# A nanobody against a KTSC domain-containing protein

Our starting design is a nanobody that sits against the strands of a KTSC domain-containing protein from Phyllobacteriaceae. Every structure and outcome here comes from computation, not experiment.

Target: MKRVLLAFFLSLLAAKAQAISRYDTKDMSCGQVQSAIEREGAVILRYRSPRDPSALRFDRYVRDRQFCRHNERAETTLVPAADRKACPVRECRPAEPGRRLRLPSRP

Starting nanobody: DVQLVESGGGLVQPGGSLRLSCAASESIASFILMAWYRQGPGEQRELVAVILSDGDIEYADSVKGRFTISRDNAKNMVYLLMSNLRPEDTAVYYCNRGRNSPWGQGTQVTVSS

In silico complex, binder last:
């Protein structure tokens, strides 16, 4: 009885622990955006184009390459924030090795 | 590398419905984000809908209430159910795990009277 109730409560707590944080950059300064990424390692940022409010962006941004897949690199990009249009953050991009294999083959 | 293959596009009349499918070459269960994008003639590719691994969903304003994104992790599929289609929904539709991952060929949706 008590052990069943404890297992039930632990299951409920564990079920809520794993969501990635989501931030709307319209309400954050660039410093706040960058601090959230630094603190958490990876976040989802939501923002809209100033010229087209229906142009939604909802993407994952990372502190560094440790938060990317094995075959990816962390590359700087820009997102809008409340205090500036171009806030530098990083996102994962694939490495494309296929073309490099052709260039070094010389007799 | 994850390969994504879109299907289910076609020619439909205004007010019609289509269901787009996205088949993944590896398990999507670990992907934080899956999304549909579209690109109309002479336009930039735009986000249409996104579904997170925790089930949270977001839509572009132009499709909210008409489109439904879903995912089936057991089948490695992502879907976009499009209802009440309009000519301005005409585009090539792409699925992806984020806009910086490699793109598939997409599937053409044409809505004409």
């Amino acid at each position: 009885m008590k052990r069943v109730l404890l297992a039930f409560f632990l299951s409920l707590l564990a079920a809520k622990a794993q969501a990635i944080s989501r931030y709307d950059t319209k309400d954050m300064s660039c410093g706040q955006v960058q601090s959230a990424i630094e603190r958490e390692g990876a976040v989802i940022l939501r923002y809209r184009s100033p010229r087209d409010p229906s142009a939604l962006r909802f993407d994952r941004y990372v502190r560094d390459r440790q938060f990317c897949r094995h075959n990816e690199r962390a590359e700087t990009t820009l997102v809008p924030a409340a205090d500036r249009k171009a806030c530098p953050v990083r996102e994962c991009r694939p490495a494309e090795p296929g073309r490099r294999l052709r260039l070094p083959s010389r007799p | 590398d994850v390969q994504l293959v879109e299907s289910g596009g076609g020619l439909v009349q205004p007010g019609g419905s289509l269901r787009l499918s996205c088949a993944a070459s590896e398990s999507i269960a670990s992907f934080i984000l899956m999304a549909w994008y579209r690109q109309g003639p002479g336009e930039q590719r735009e986000l249409v809908a996104v579904i997170l691994s925790d089930g949270d969903i977001e839509y572009a304003d132009s499709v909210k209430g008409r489109f439904t994104i879903s995912r089936d992790n057991a089948k490695n599929m992502v879907y976009l159910l499009m209802s009440n289609l309009r000519p301005e929904d005409t585009a090539v539709y792409y699925c992806n795990r984020g806009r910086n991952s490699p793109w598939g060929q997409g599937t053409q949706v044409t809505v004409s009277s």

Numbering is sequential along each chain, not by antibody convention. Binder L33, V50 and L52 gather around target F58. Nearby, binder D56, E58 and D61 pair with target R22, R46 and R48, while CDR3 reaches target D59, E72 and E91. Each design alters the template, our best sequence so far.

## 1. R99K

In CDR3, R99 forms a salt bridge with target D59 and lies against the like-charged R57. With lysine here, the binder is a weaker predicted hit than the template. No reliable pose emerges, suggesting that positive charge alone cannot replace arginine's broad guanidinium group.

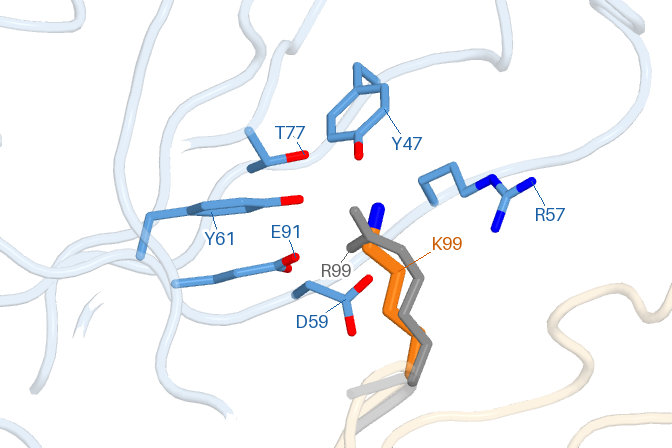
R99K near target R57, D59 and E91, with the old side chain gray, the new one orange and target residues blue. Throughout, dashed lines are the polar contacts of just the one model drawn; the text goes by what most predictions agree on, which may be fewer bonds.

## 2. E58V

CDR2's E58 pairs with target R46 and rests on target F58. Introducing valine should make binding much weaker. The model cannot place this variant confidently; valine probably lacks both the charge and the reach needed.

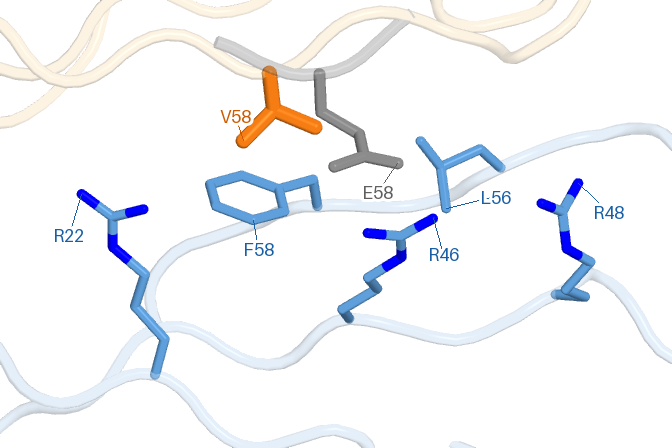
E58V beside target R46 and F58.

## 3. R99L

We return to R99, the partner of target D59. Should the binder carry leucine here, its predicted affinity falls sharply. The pose is uncertain, plausibly because leucine offers that aspartate neither charge nor hydrogen bonds.

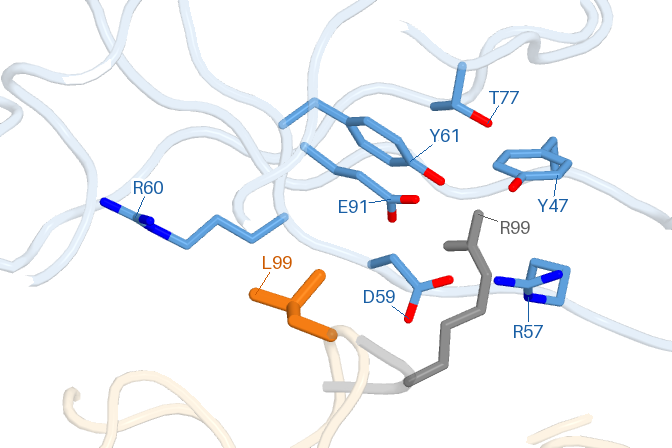
R99L near target R57 and D59.

## 4. L33N

L33, in CDR1, packs against target F58. The asparagine variant is predicted to be by far the weaker binder, with no dependable pose. A polar amide likely suits this hydrophobic patch poorly.

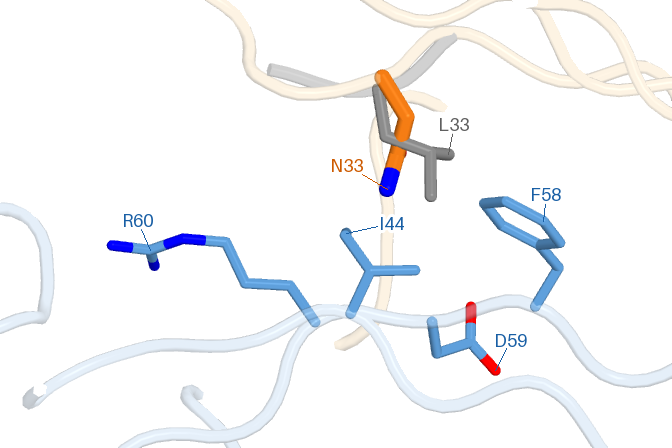
L33N, laid onto the earlier design's pose, near target I44 and F58.

## 5. I32A

Next door, I32 touches target I20 and R60. With alanine, the complex is expected to form more readily. A32 keeps I20 but releases R60, and binder E58 gains packing against target R46. Removing bulk may let the surfaces settle together. I32A enters the template.

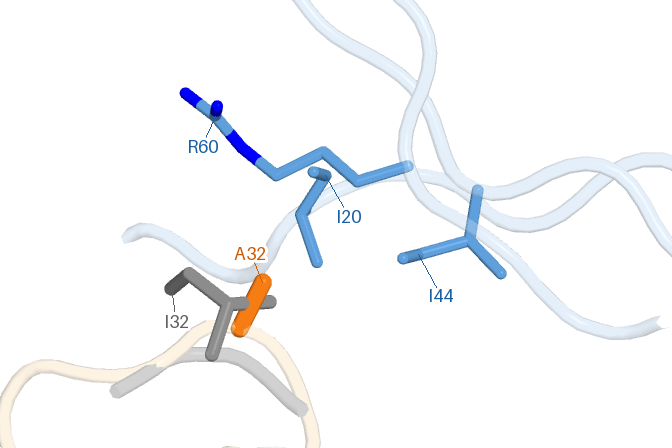
I32A near target I20, I44 and R60.

## 6. S101G

CDR3's S101 has no consistent contact with the target. Glycine here is predicted to be binding-neutral. It only grazes target P94, so little seems gained or lost, and we keep serine.

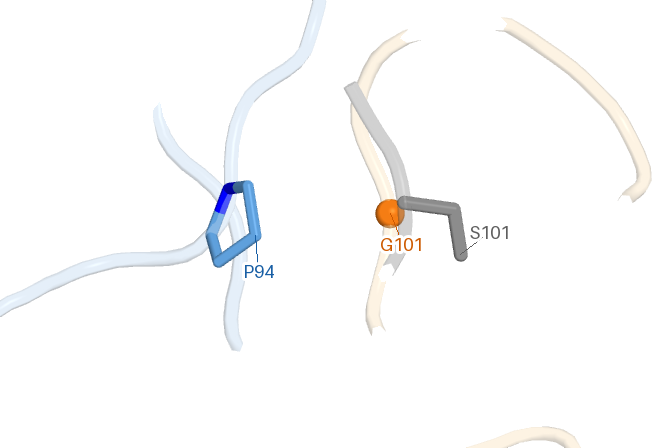
S101G beside target P94.

## 7. L33S

In the current template, L33 just brushes target I44, F58 and D59. Serine gives a much weaker predicted hit. As with asparagine, no convincing pose appears, suggesting that even this light hydrophobic cover matters.

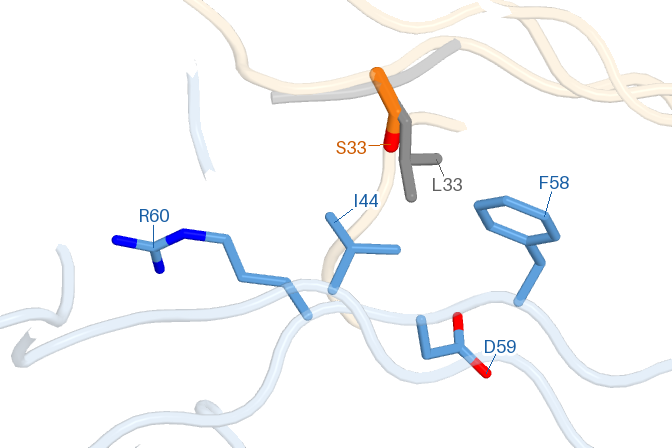
L33S, laid onto the earlier design's pose, near target I44, F58 and D59.

## 8. R99K with A32 present

R99 now bridges target D59 and E91, close to the positive R57 and R93. Substituting lysine should again weaken binding. This time we can see its contacts: K99 pairs with E91 and retains packing and a backbone hydrogen bond with D59, but loses that salt bridge. Arginine seems better able to span both acids.

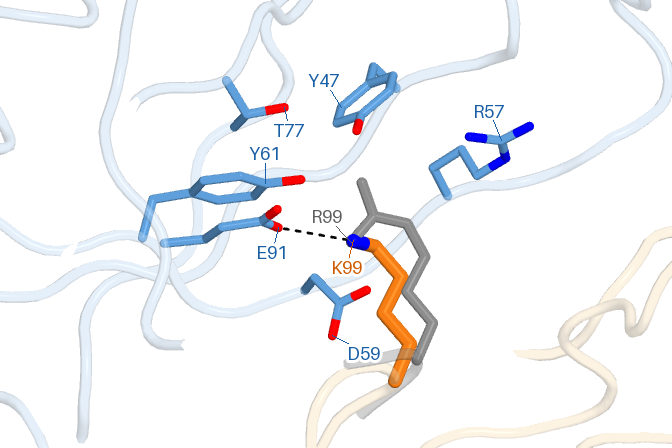
R99K near target R57, D59 and E91.

## 9. G98Y

G98, in CDR3, makes only glancing contact with target D59. Should it become tyrosine, predicted affinity falls. The ring packs on target R60, and binder L33 gains target I44. However, binder R99 loses its packing on target D59, and binder N100 its hydrogen bond to target R93. The bulk probably displaces the loop.

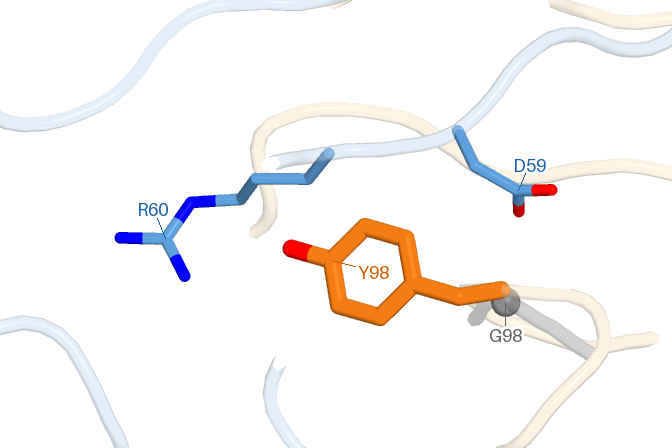
G98Y near target D59 and R60.

## 10. L33F

Back to L33, with its light touch on target I44, F58 and D59. The phenylalanine variant is computed to be the stronger binder. F33 packs against all of them, although binder E58 loses contact with target L56. The larger ring apparently fills space that leucine leaves open. We carry L33F forward.

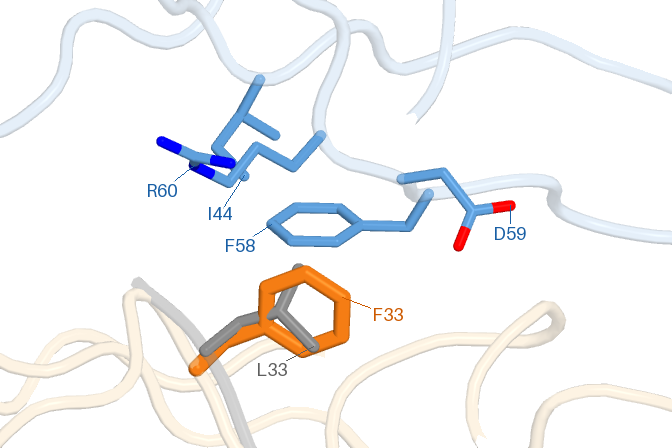
L33F near target I44, F58 and D59.

## 11. N100S

CDR3's N100 hydrogen-bonds to target E91 and lies against R93. With serine, the complex should form less readily. S100 touches both and bonds to the backbone of target C92, while binder R99 gains packing on target R57. Losing the hydrogen bond to E91 may outweigh those gains.

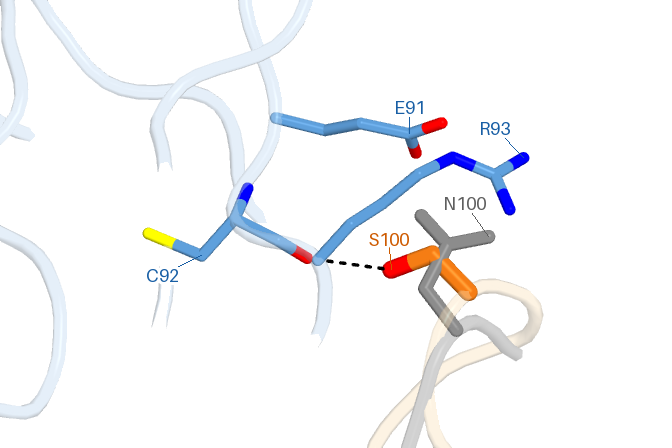
N100S beside target E91, C92 and R93.

## 12. N100P

We stay with N100 and its contacts to target E91 and R93. Proline is predicted to hinder binding severely, leaving no trustworthy pose. It cannot donate a hydrogen bond, and its ring may also distort CDR3.

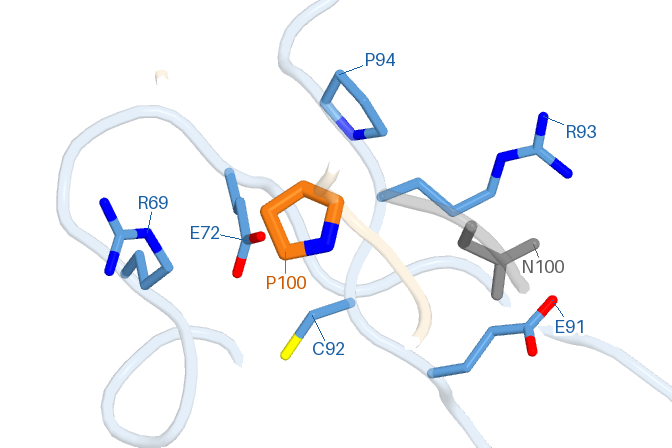
N100P, laid onto the earlier design's pose, near target E91, C92 and R93.

## 13. L52F

In CDR2, L52 rests on target R22 and F58. With phenylalanine, the binder is a stronger predicted hit. F52 keeps both and adds target I44, though binder F33 gives up target F58. The broader ring likely covers this patch more fully. L52F joins the template.

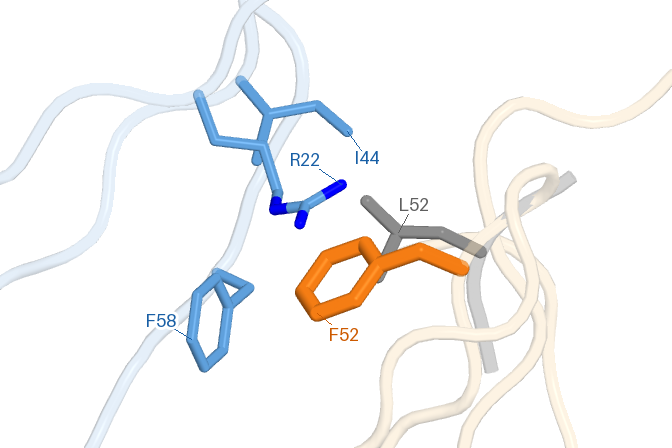
L52F near target R22, I44 and F58.

## 14. R99I

R99 here packs against target R57 and D59, holding the latter by a salt bridge and a backbone hydrogen bond. Isoleucine should make binding much weaker. No firm pose results; as with leucine, losing the charge is the likely cause.

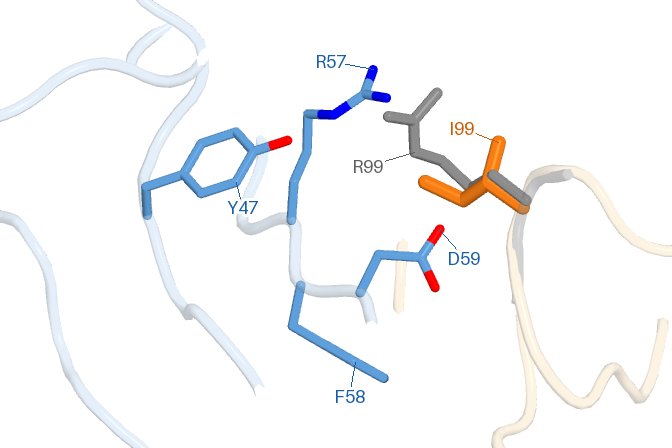
R99I near target R57, F58 and D59.

## 15. I57T

The binder's I57, in CDR2, makes no lasting target contact. Should it become threonine, predicted affinity holds about steady. T57 also stays clear of the target, and binder D56 loses packing on target R22 at no evident cost. Isoleucine stays.

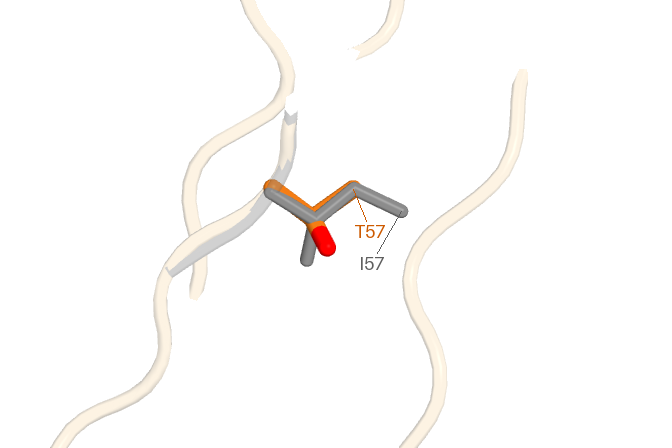
I57T, with no target residue close enough to draw.

## 16. M34V

CDR1's M34 likewise has no stable target contact. The valine variant is predicted to be a far weaker binder. V34 makes none either; target F58 gains binder F33 and loses binder E58. These contacts hardly explain so large a drop. This position usually faces the nanobody's core, so valine may disturb the loop's support.

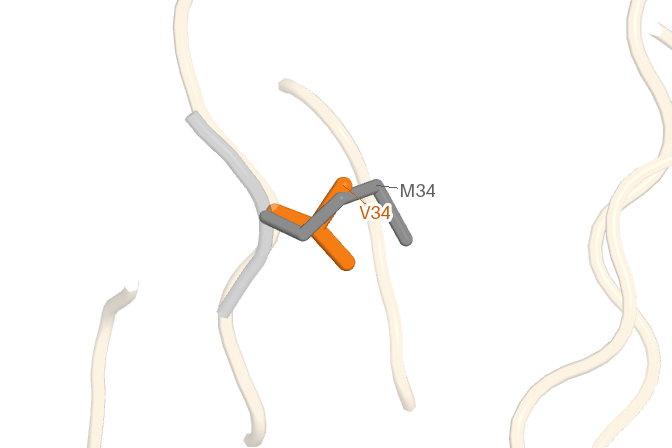
M34V, with no target residue close enough to draw.

## 17. S53G

S53, in CDR2, does not consistently touch the target. With glycine, the complex should form about as readily. G53 makes no steady contact either, so the hydroxyl appears dispensable. The template is unchanged.

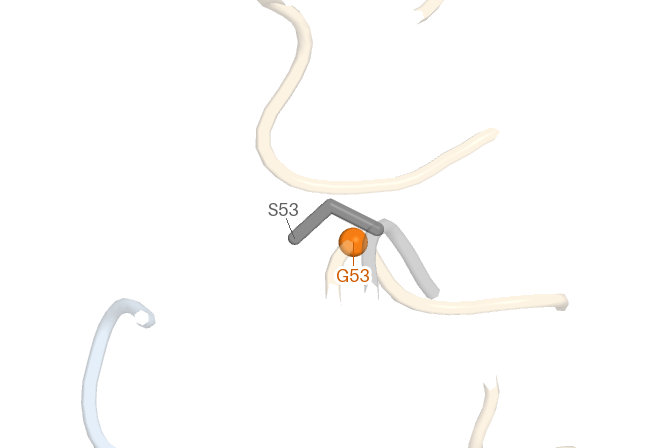
S53G, with no target residue close enough to draw.

## What this target wants

The best design is number 13, combining I32A, L33F and L52F. It has a confidently modelled interface and is predicted to bind far better than the start.

Final nanobody: DVQLVESGGGLVQPGGSLRLSCAASESIASFAFMAWYRQGPGEQRELVAVIFSDGDIEYADSVKGRFTISRDNAKNMVYLLMSNLRPEDTAVYYCNRGRNSPWGQGTQVTVSS

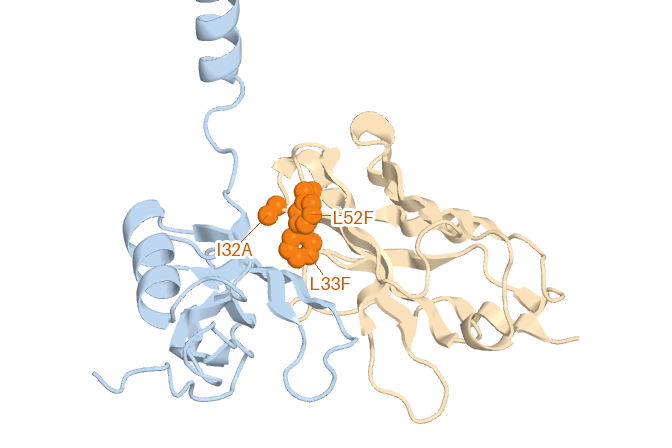
The final complex, with the target pale blue, the binder pale orange and side chains that differ from the start as orange spheres.

The predictions favor aromatic rings at binder positions 33 and 52, over the target's I44 and F58 patch, with a small alanine at 32. Around that center, they favor complementary charges: binder E58 for target R46, and arginine specifically at binder 99 for target D59. Binder D54 and D56 also pair with target R22, and binder D61 with target R48, though these positions are untested.

They also favor keeping the binder's N100 for target E91, the compact G98 and the apparently structural M34. Binder positions 53, 57 and 101 tolerate the substitutions tried. What they disfavor is a small polar residue at 33, valine at 34 or 58, bulk at 98, lysine or an aliphatic side chain at 99, and serine or especially proline at 100.